# Substitutions in an antibody Fv against an archaeal universal stress protein

The target is a universal stress protein from Archaea.

Target sequence: MYDTILLPVAPDGEGNDAIPHAESLATRYDATVHVLSVVDTAADAFRGPQAGAFAERVESAAQERVEAVAATLEAAGVEAVGSVVRGRPVEVIKRTVDDVGADLIVMPSHARSGLQRVLLGSVTEKVVRVAPVPVVTVPMADADAE

Starting Fv, with VH and VL each numbered sequentially: VH: QVQLQESGPGLVKPSETLSLTCTVSGFSVSVHGLHWVRQAPGKGLEWLGVIRISGKTFYNTPFTSRLTISVDTSKNQFSLKLSSVTAADTAVYYCARDEMLTIDHWGQGTLVTVSS VL: EIVLTQSPDFQSVTPKEKVTITCRASQSVRRKLHWYQQKPDQSPKLLIKVAKKLASGIPSRFSGSGSGTDFTLTINSLEAEDAATYYCQQNRRHPYTFGQGTKLEIK

Folding the sequences together gives this model.
Amino acid sequence: MYDTILLPVAPDGEGNDAIPHAESLATRYDATVHVLSVVDTAADAFRGPQAGAFAERVESAAQERVEAVAATLEAAGVEAVGSVVRGRPVEVIKRTVDDVGADLIVMPSHARSGLQRVLLGSVTEKVVRVAPVPVVTVPMADADAE
Amino acid sequence: QVQLQESGPGLVKPSETLSLTCTVSGFSVSVHGLHWVRQAPGKGLEWLGVIRISGKTFYNTPFTSRLTISVDTSKNQFSLKLSSVTAADTAVYYCARDEMLTIDHWGQGTLVTVSS
Amino acid sequence: EIVLTQSPDFQSVTPKEKVTITCRASQSVRRKLHWYQQKPDQSPKLLIKVAKKLASGIPSRFSGSGSGTDFTLTINSLEAEDAATYYCQQNRRHPYTFGQGTKLEIK
Repeated sequence: MYDTILLPVAPDGEGNDAIPHAESLATRYDATVHVLSVVDTAADAFRGPQAGAFAERVESAAQERVEAVAATLEAAGVEAVGSVVRGRPVEVIKRTVDDVGADLIVMPSHARSGLQRVLLGSVTEKVVRVAPVPVVTVPMADADAE
Repeated sequence: QVQLQESGPGLVKPSETLSLTCTVSGFSVSVHGLHWVRQAPGKGLEWLGVIRISGKTFYNTPFTSRLTISVDTSKNQFSLKLSSVTAADTAVYYCARDEMLTIDHWGQGTLVTVSS
Repeated sequence: EIVLTQSPDFQSVTPKEKVTITCRASQSVRRKLHWYQQKPDQSPKLLIKVAKKLASGIPSRFSGSGSGTDFTLTINSLEAEDAATYYCQQNRRHPYTFGQGTKLEIK
């Protein structure tokens, strides 16, 4: 039923309960996982020289994250590819589904903590509303709440 | 601008190791899958293998014992080594980039002749 | 290993003609079938990905269709620059494989 699963991940996230779900689904359906990290540099853009350096740091972190997640999946026998794309998260996710022919999106319902928790929740809600394919949202355990 | 360029010896003796390097610009070798494909003169395309961003490699069946694909992130390069070559390994060798599960950019190709 | 068989091997065509090239897989590749164009003395170029999606910069006269084992590349209103060899390629299962190629020449 599923050939390609899109797995969006936050650039600097630790842990992601959606990863084992994507792994399980990909194993079940003999699917490839596309690990995607979106670097949103357009929202309220800072025009000074620090905007570029900040985007490069976030992009570098996203590259490391994508590599780590892909390695985890491949160690489990799942074929994985990855990409880091600058842009607005919902737009990038929709375009990537079309570009790679993804059949399923698996993503967390929110980030574990911090400002990323609020931002990711908003992205997930929008993705669920507009996605052209099924979306599996995975609740995240609260981290550092205690 | 994405570019890939193959380099290496154009002539290799039988039984020796064919060694090629692909130098890339416009992207990082650490964030794309990287392929090698060859084409014997007058023949079709033959996929040799890929290295994924995780470092895992997949090789075409006839080459599993002879082929090594590796990446040098510090030089933004990746390479191919094919051991124990014969005249049947004479071909144009292409390096290529994987983007979103497809090969979207190809090098110019380099002819490698295997001859005494 | 999944064998891709193209038809025809060779076709001599007239400009403005509609051209159809087929690719048959020995087992299902679902939608993981891609098309490449290789002009003489050039590297291959991606035309169609995931059976039907045009690659960036590819003219709309090219189209792809099919799923499973039977796929078609269509050129509506052929232009002289379309003289090339066309390859299908699957990435459903390792090893990835190419079809044997279809060469189009202009009459």

None of these binders has been made or tested, and all structures and binding effects are predictions.

## Trial 1: VH V31H

VH Val31, in CDR-H1, rests against Gln63 on a target helix. Our model suggests that V31H enhances recognition of the target, and the variant becomes the incumbent. Histidine keeps the same partner, and its polar ring may suit the glutamine amide better. Elsewhere, VL Lys32 gains a hydrogen bond to target Thr4.

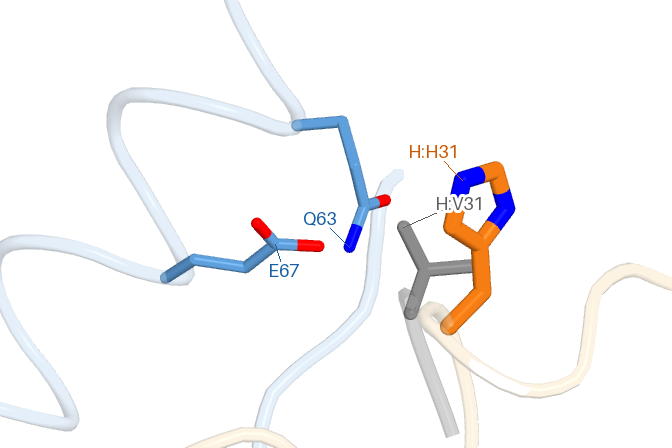
VH V31H beside target Gln63 and Glu67, with the old side chain gray, the new one orange and target residues blue. These views use one predicted model apiece and draw its polar contacts as dashes; only those that persist from model to model count as bonds in the text.

## Trial 2: VH F58K and VL R31L

VH Phe58 (CDR-H2) lies against target Glu79, while VL Arg31 (CDR-L1) forms a salt bridge with target Asp103. Under F58K and R31L, predicted affinity hardly moves, so the incumbent stays. The lysine only grazes Glu79, and the leucine has no lasting partner. Both original contacts seem dispensable, although opposing effects could cancel.

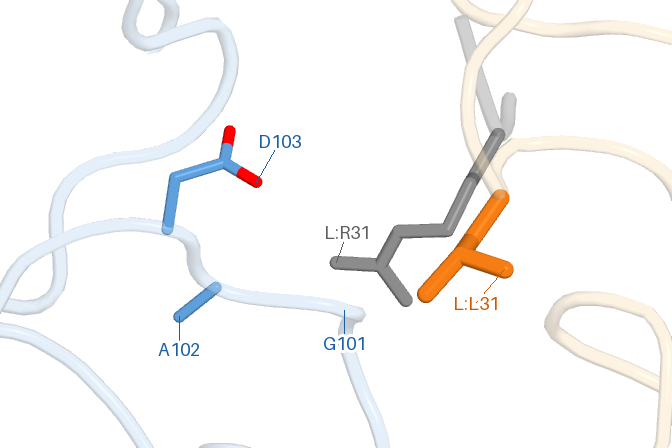
VL R31L beside target Gly101, Ala102 and Asp103.

## Trial 3: VH I53S

VH Ile53, in CDR-H2, packs against target Glu67 and Ala70. The I53S variant shows improved predicted binding and becomes the incumbent.

Serine merely brushes Glu67, but VH Arg52 gains a salt bridge to target Glu74, and VH Met100 gains packing against target Ser83 and Thr96. Removing hydrophobic bulk beside an acidic helix residue may let the neighboring loops settle more favorably.

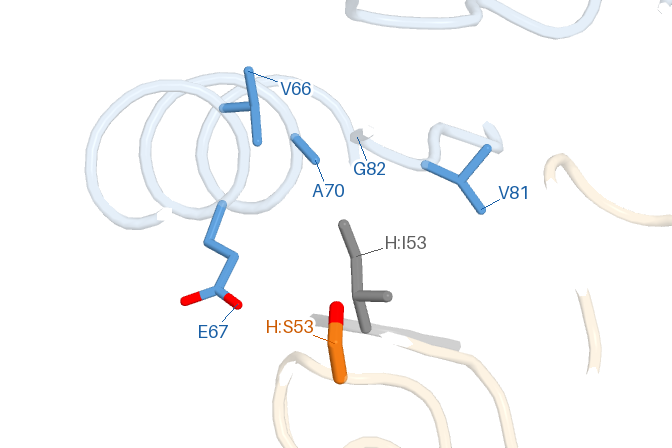
VH I53S with target Glu67, Ala70 and nearby residues.

## Trial 4: VL R92H

VL Arg92, in CDR-L3, makes a salt bridge with Asp30 in a target loop. According to the prediction, R92H makes the binder far worse at holding the target, and it is dropped. Histidine only skims target Asp3, Asp30 and Glu79, and VH Arg52 loses its bridge to target Glu74. Being shorter and mostly neutral, histidine probably cannot replace arginine's charge pairing.

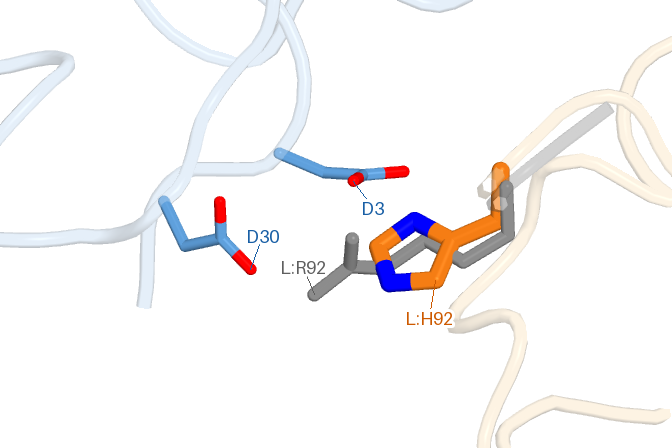
VL R92H beside target Asp3 and Asp30.

## Trial 5: VH M100S

VH Met100, in CDR-H3, lies across target Ser83, Thr96 and Val100. If M100S is made, the binder is expected to bind about equally well, so methionine stays. Serine trades that packing for a hydrogen bond to target His34, which may offset the loss.

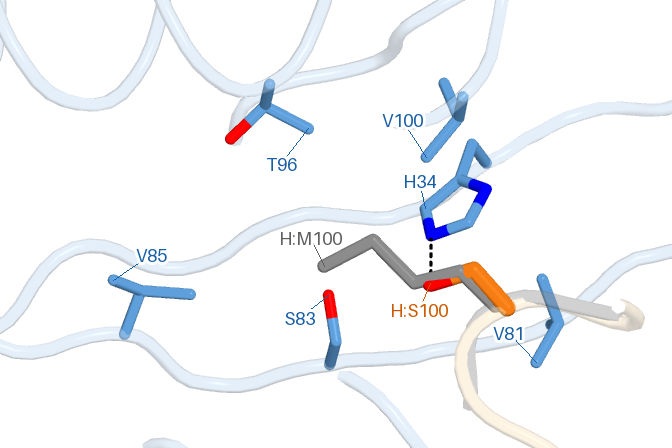
VH M100S among target residues including His34, Ser83, Thr96 and Val100.

## Trial 6: VL K49I

VL Lys49, a framework residue, leans on target Asp99. Our model suggests that K49I has little effect on recognition, and the incumbent stands. Isoleucine scarcely reaches Asp99, while VL Arg30 exchanges bonds to target Asp3, Tyr29 and Asp30 for contacts with target Met1 and Asp103. Either the lysine contributes little or this rearrangement compensates.

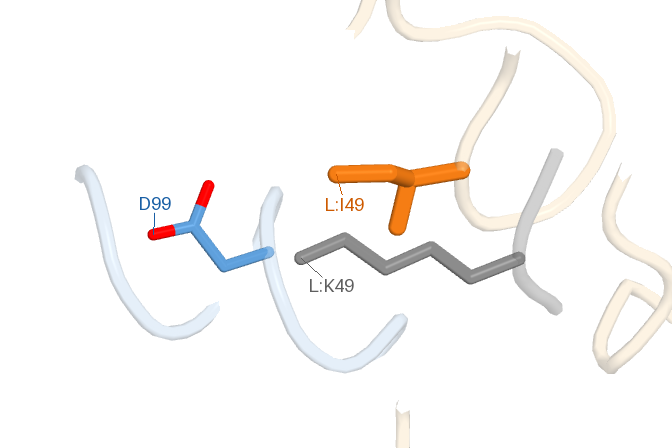
VL K49I beside target Asp99.

## Trial 7: VH H31L and VL K32H

VH His31 touches target Gln63. VL Lys32, in CDR-L1, forms a salt bridge with target Asp3 and hydrogen bonds to its backbone and to target Thr4. Under H31L and K32H, predicted affinity moves sharply downward, and neither is kept. No reliable bound arrangement emerges. Losing the lysine's polar network is a plausible cause, but the two substitutions are not tested separately.

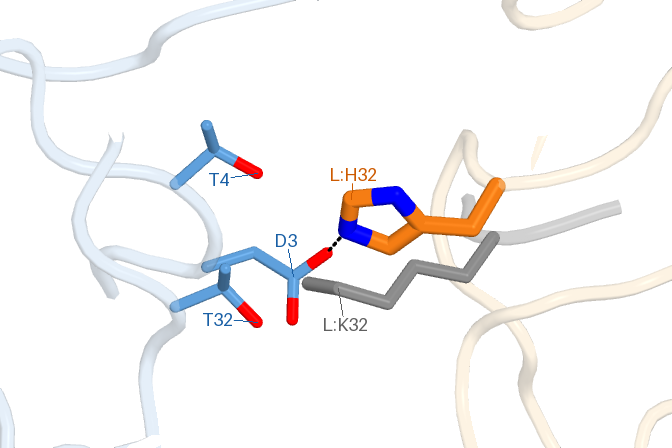
VL K32H beside target Asp3, Thr4 and Thr32.

## Trial 8: VL R92Y and VL H94K

In CDR-L3, VL Arg92 pairs with target Asp30, and VL His94 lightly touches target Glu79. The variant with R92Y and H94K shows greatly reduced predicted binding and is set aside. Its placement on the target is uncertain. The result fits a need for positive charge at VL position 92, as in trial 4, though H94K may share responsibility.

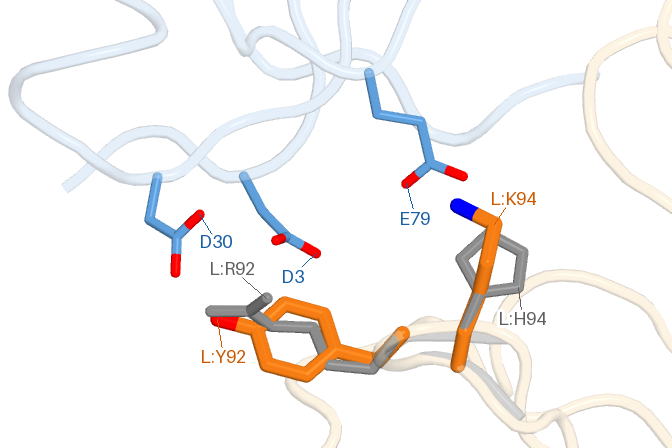
VL R92Y and H94K, laid onto the earlier design's pose, with target Asp3, Asp30 and Glu79.

## Trial 9: VH H31A and VH L101G

VH His31 sits against target Gln63, and VH Leu101, in CDR-H3, nestles among target Thr32, His34, Glu79 and Val81. According to the prediction, H31A with L101G makes the binder worse at holding the target, so the incumbent remains.

Alanine still meets Gln63, but glycine makes only faint contact with His34 and Val81. Other contacts shift both ways, including lost packing between VH Met100 and target Thr96. The missing leucine is the likelier cause, though this pair alone cannot establish that.

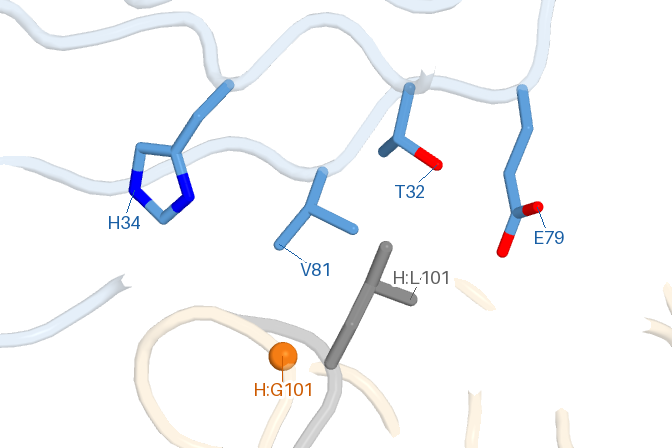
VH L101G beside target Thr32, His34, Glu79 and Val81.

## Trial 10: VH L101G

Here only VH Leu101 changes, at its seat on the target strands bearing Thr32, His34 and Val81. If L101G is made, the binder is expected to bind worse, and leucine is retained. Glycine again hardly reaches this surface, and VL Lys32 loses its salt bridge to target Asp3. Removing the leucine side chain thus appears sufficient to account for the decline in trial 9.

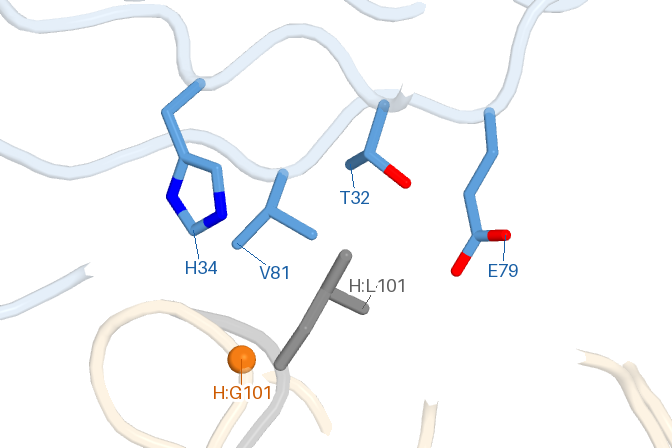
VH L101G with target Thr32, His34, Glu79 and Val81.

## Trial 11: VH L101S

Serine puts a small polar group where VH Leu101 covers the target strands. Our model suggests that L101S severely hinders recognition, and it is rejected. The complex is too uncertain for contacts to be read. A hydroxyl may be costly to bury here while replacing little of leucine's packing.

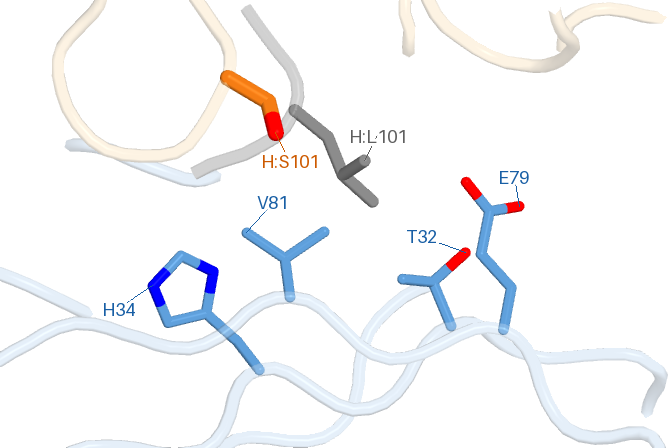
VH L101S beside target Thr32, His34, Glu79 and Val81.

## Trial 12: VL R93N

VL Arg93, in CDR-L3, also forms a salt bridge with target Asp30. Under R93N, computed affinity stays about level, and the incumbent is unchanged. Asparagine makes no persistent target contact. With VL Arg92 still available to the same aspartate, this bridge may be redundant: similar contacts need not have similar value.

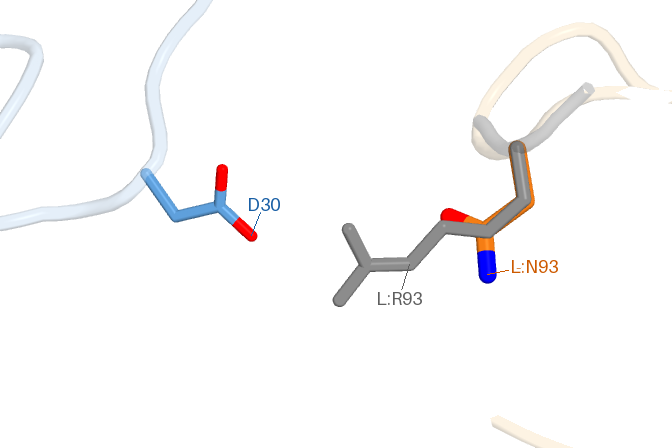
VL R93N beside target Asp30.

## Trial 13: VH L101Y

Tyrosine brings an aromatic ring to the site where VH Leu101 meets target Thr32, His34, Glu79 and Val81. The L101Y variant shows much weaker predicted binding and is discarded. The model finds no dependable way to seat it. The ring may be too large and rigid for the space leucine occupies.

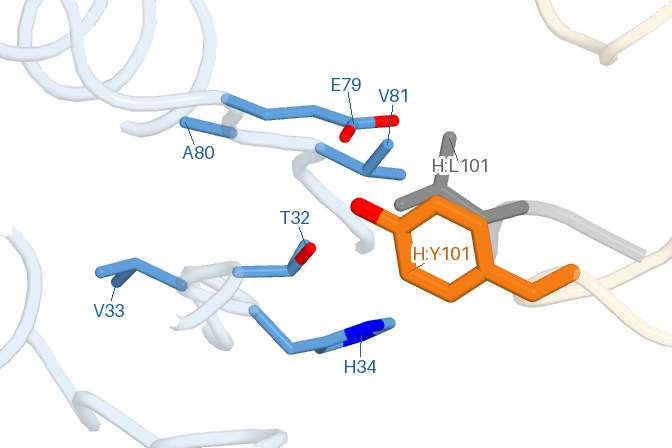
VH L101Y with target Thr32, His34, Glu79, Val81 and their neighbors.

## Trial 14: VH R52N

VH Arg52, in CDR-H2, forms salt bridges with target Glu74, on a helix, and Glu79, in a loop. According to the prediction, R52N makes the binder far worse at holding the target, so arginine stays. Asparagine has only glancing contacts there. VH Lys56 and Phe58 now pack against these glutamates, but apparently cannot make up for the lost charge pairs.

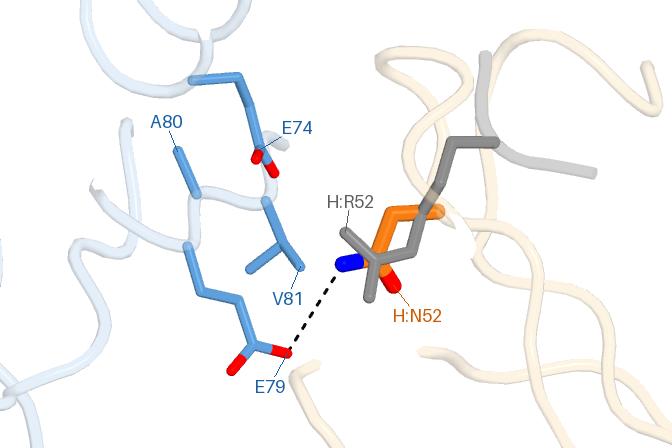
VH R52N beside target Glu74, Glu79, Ala80 and Val81.

## Trial 15: VH L101V

Valine preserves the hydrophobic character of VH Leu101, which spans target Thr32, His34, Glu79 and Val81. If L101V is made, the binder is expected to bind far worse, and the incumbent holds.

Valine packs against Val81 alone, and VH Arg52 loses its bridge to target Glu74. The series suggests that leucine's particular reach and shape matter. The contacts do not fully explain why glycine is tolerated better than valine.

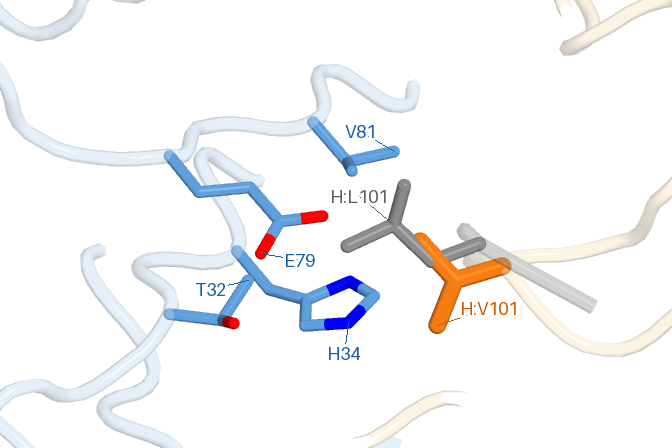
VH L101V beside target Thr32, His34, Glu79 and Val81.

## Trial 16: VH R52Y

Tyrosine offers a large, neutral side chain where VH Arg52 bridges target Glu74 and Glu79. Our model suggests that R52Y strongly hinders recognition, and it is not carried forward. No trustworthy bound structure results. Since small and large neutral replacements both fare badly, this site probably needs arginine's charge and reach.

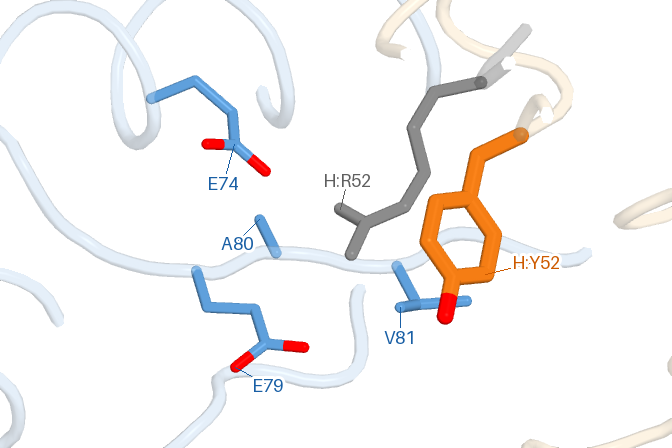
VH R52Y beside target Glu74, Glu79, Ala80 and Val81.

## Trial 17: VH S53T and VH E99Y

VH Ser53 brushes target Glu67, and VH Glu99, in CDR-H3, just reaches Ser83 on a target strand. Under S53T and E99Y, predicted affinity moves upward, and the variant becomes the incumbent.

Threonine still only grazes Glu67, tyrosine lightly touches target Ser83 and Val85, and VL Lys32 gains packing against target Thr32. Removing a negative charge near an acidic surface may help, but these small contact changes explain little, and neither substitution can be credited alone.

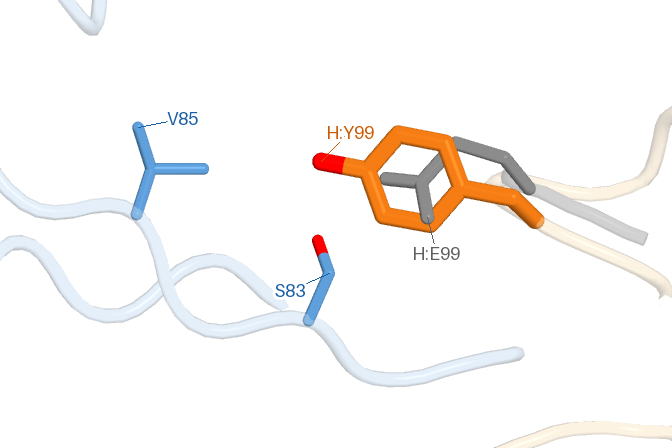
VH E99Y beside target Ser83 and Val85.

## The best design and what the target wants

The best design comes from trial 17 and is predicted to bind far better than the start. It carries VH V31H, I53T (by way of serine) and E99Y, with VL unchanged.

Final sequence: VH: QVQLQESGPGLVKPSETLSLTCTVSGFSVSHHGLHWVRQAPGKGLEWLGVIRTSGKTFYNTPFTSRLTISVDTSKNQFSLKLSSVTAADTAVYYCARDYMLTIDHWGQGTLVTVSS VL: EIVLTQSPDFQSVTPKEKVTITCRASQSVRRKLHWYQQKPDQSPKLLIKVAKKLASGIPSRFSGSGSGTDFTLTINSLEAEDAATYYCQQNRRHPYTFGQGTKLEIK

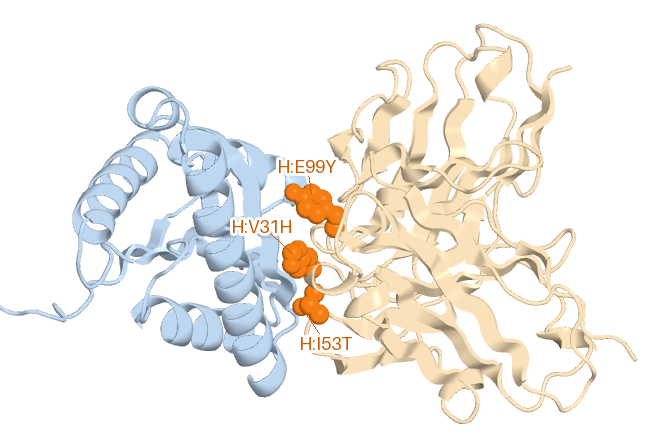
The final complex, with the target pale blue, the binder pale orange and side chains that differ from the start as orange spheres.

The predictions favor a well-fitted hydrophobic contact flanked by positive charges. Leucine at VH 101 covers target Thr32, His34 and Val81. Arginine at VH 52 pairs with target Glu74 and Glu79, and arginine at VL 92 with target Asp30. Lysine at VL 32, facing target Asp3 and Thr4, also looks worth keeping, though that evidence comes from a double substitution.

Around these anchors, the predictions prefer histidine to valine at VH 31 and a small polar residue at VH 53, with threonine there and tyrosine at VH 99 supported only as a pair. VH 58 and 100 and VL 31, 49 and 93 tolerate the replacements tried, without gain. The changes to avoid, by these predictions, are neutral replacements for the anchoring arginines, a return to bulky isoleucine at VH 53, and smaller, polar or aromatic substitutes for VH Leu101.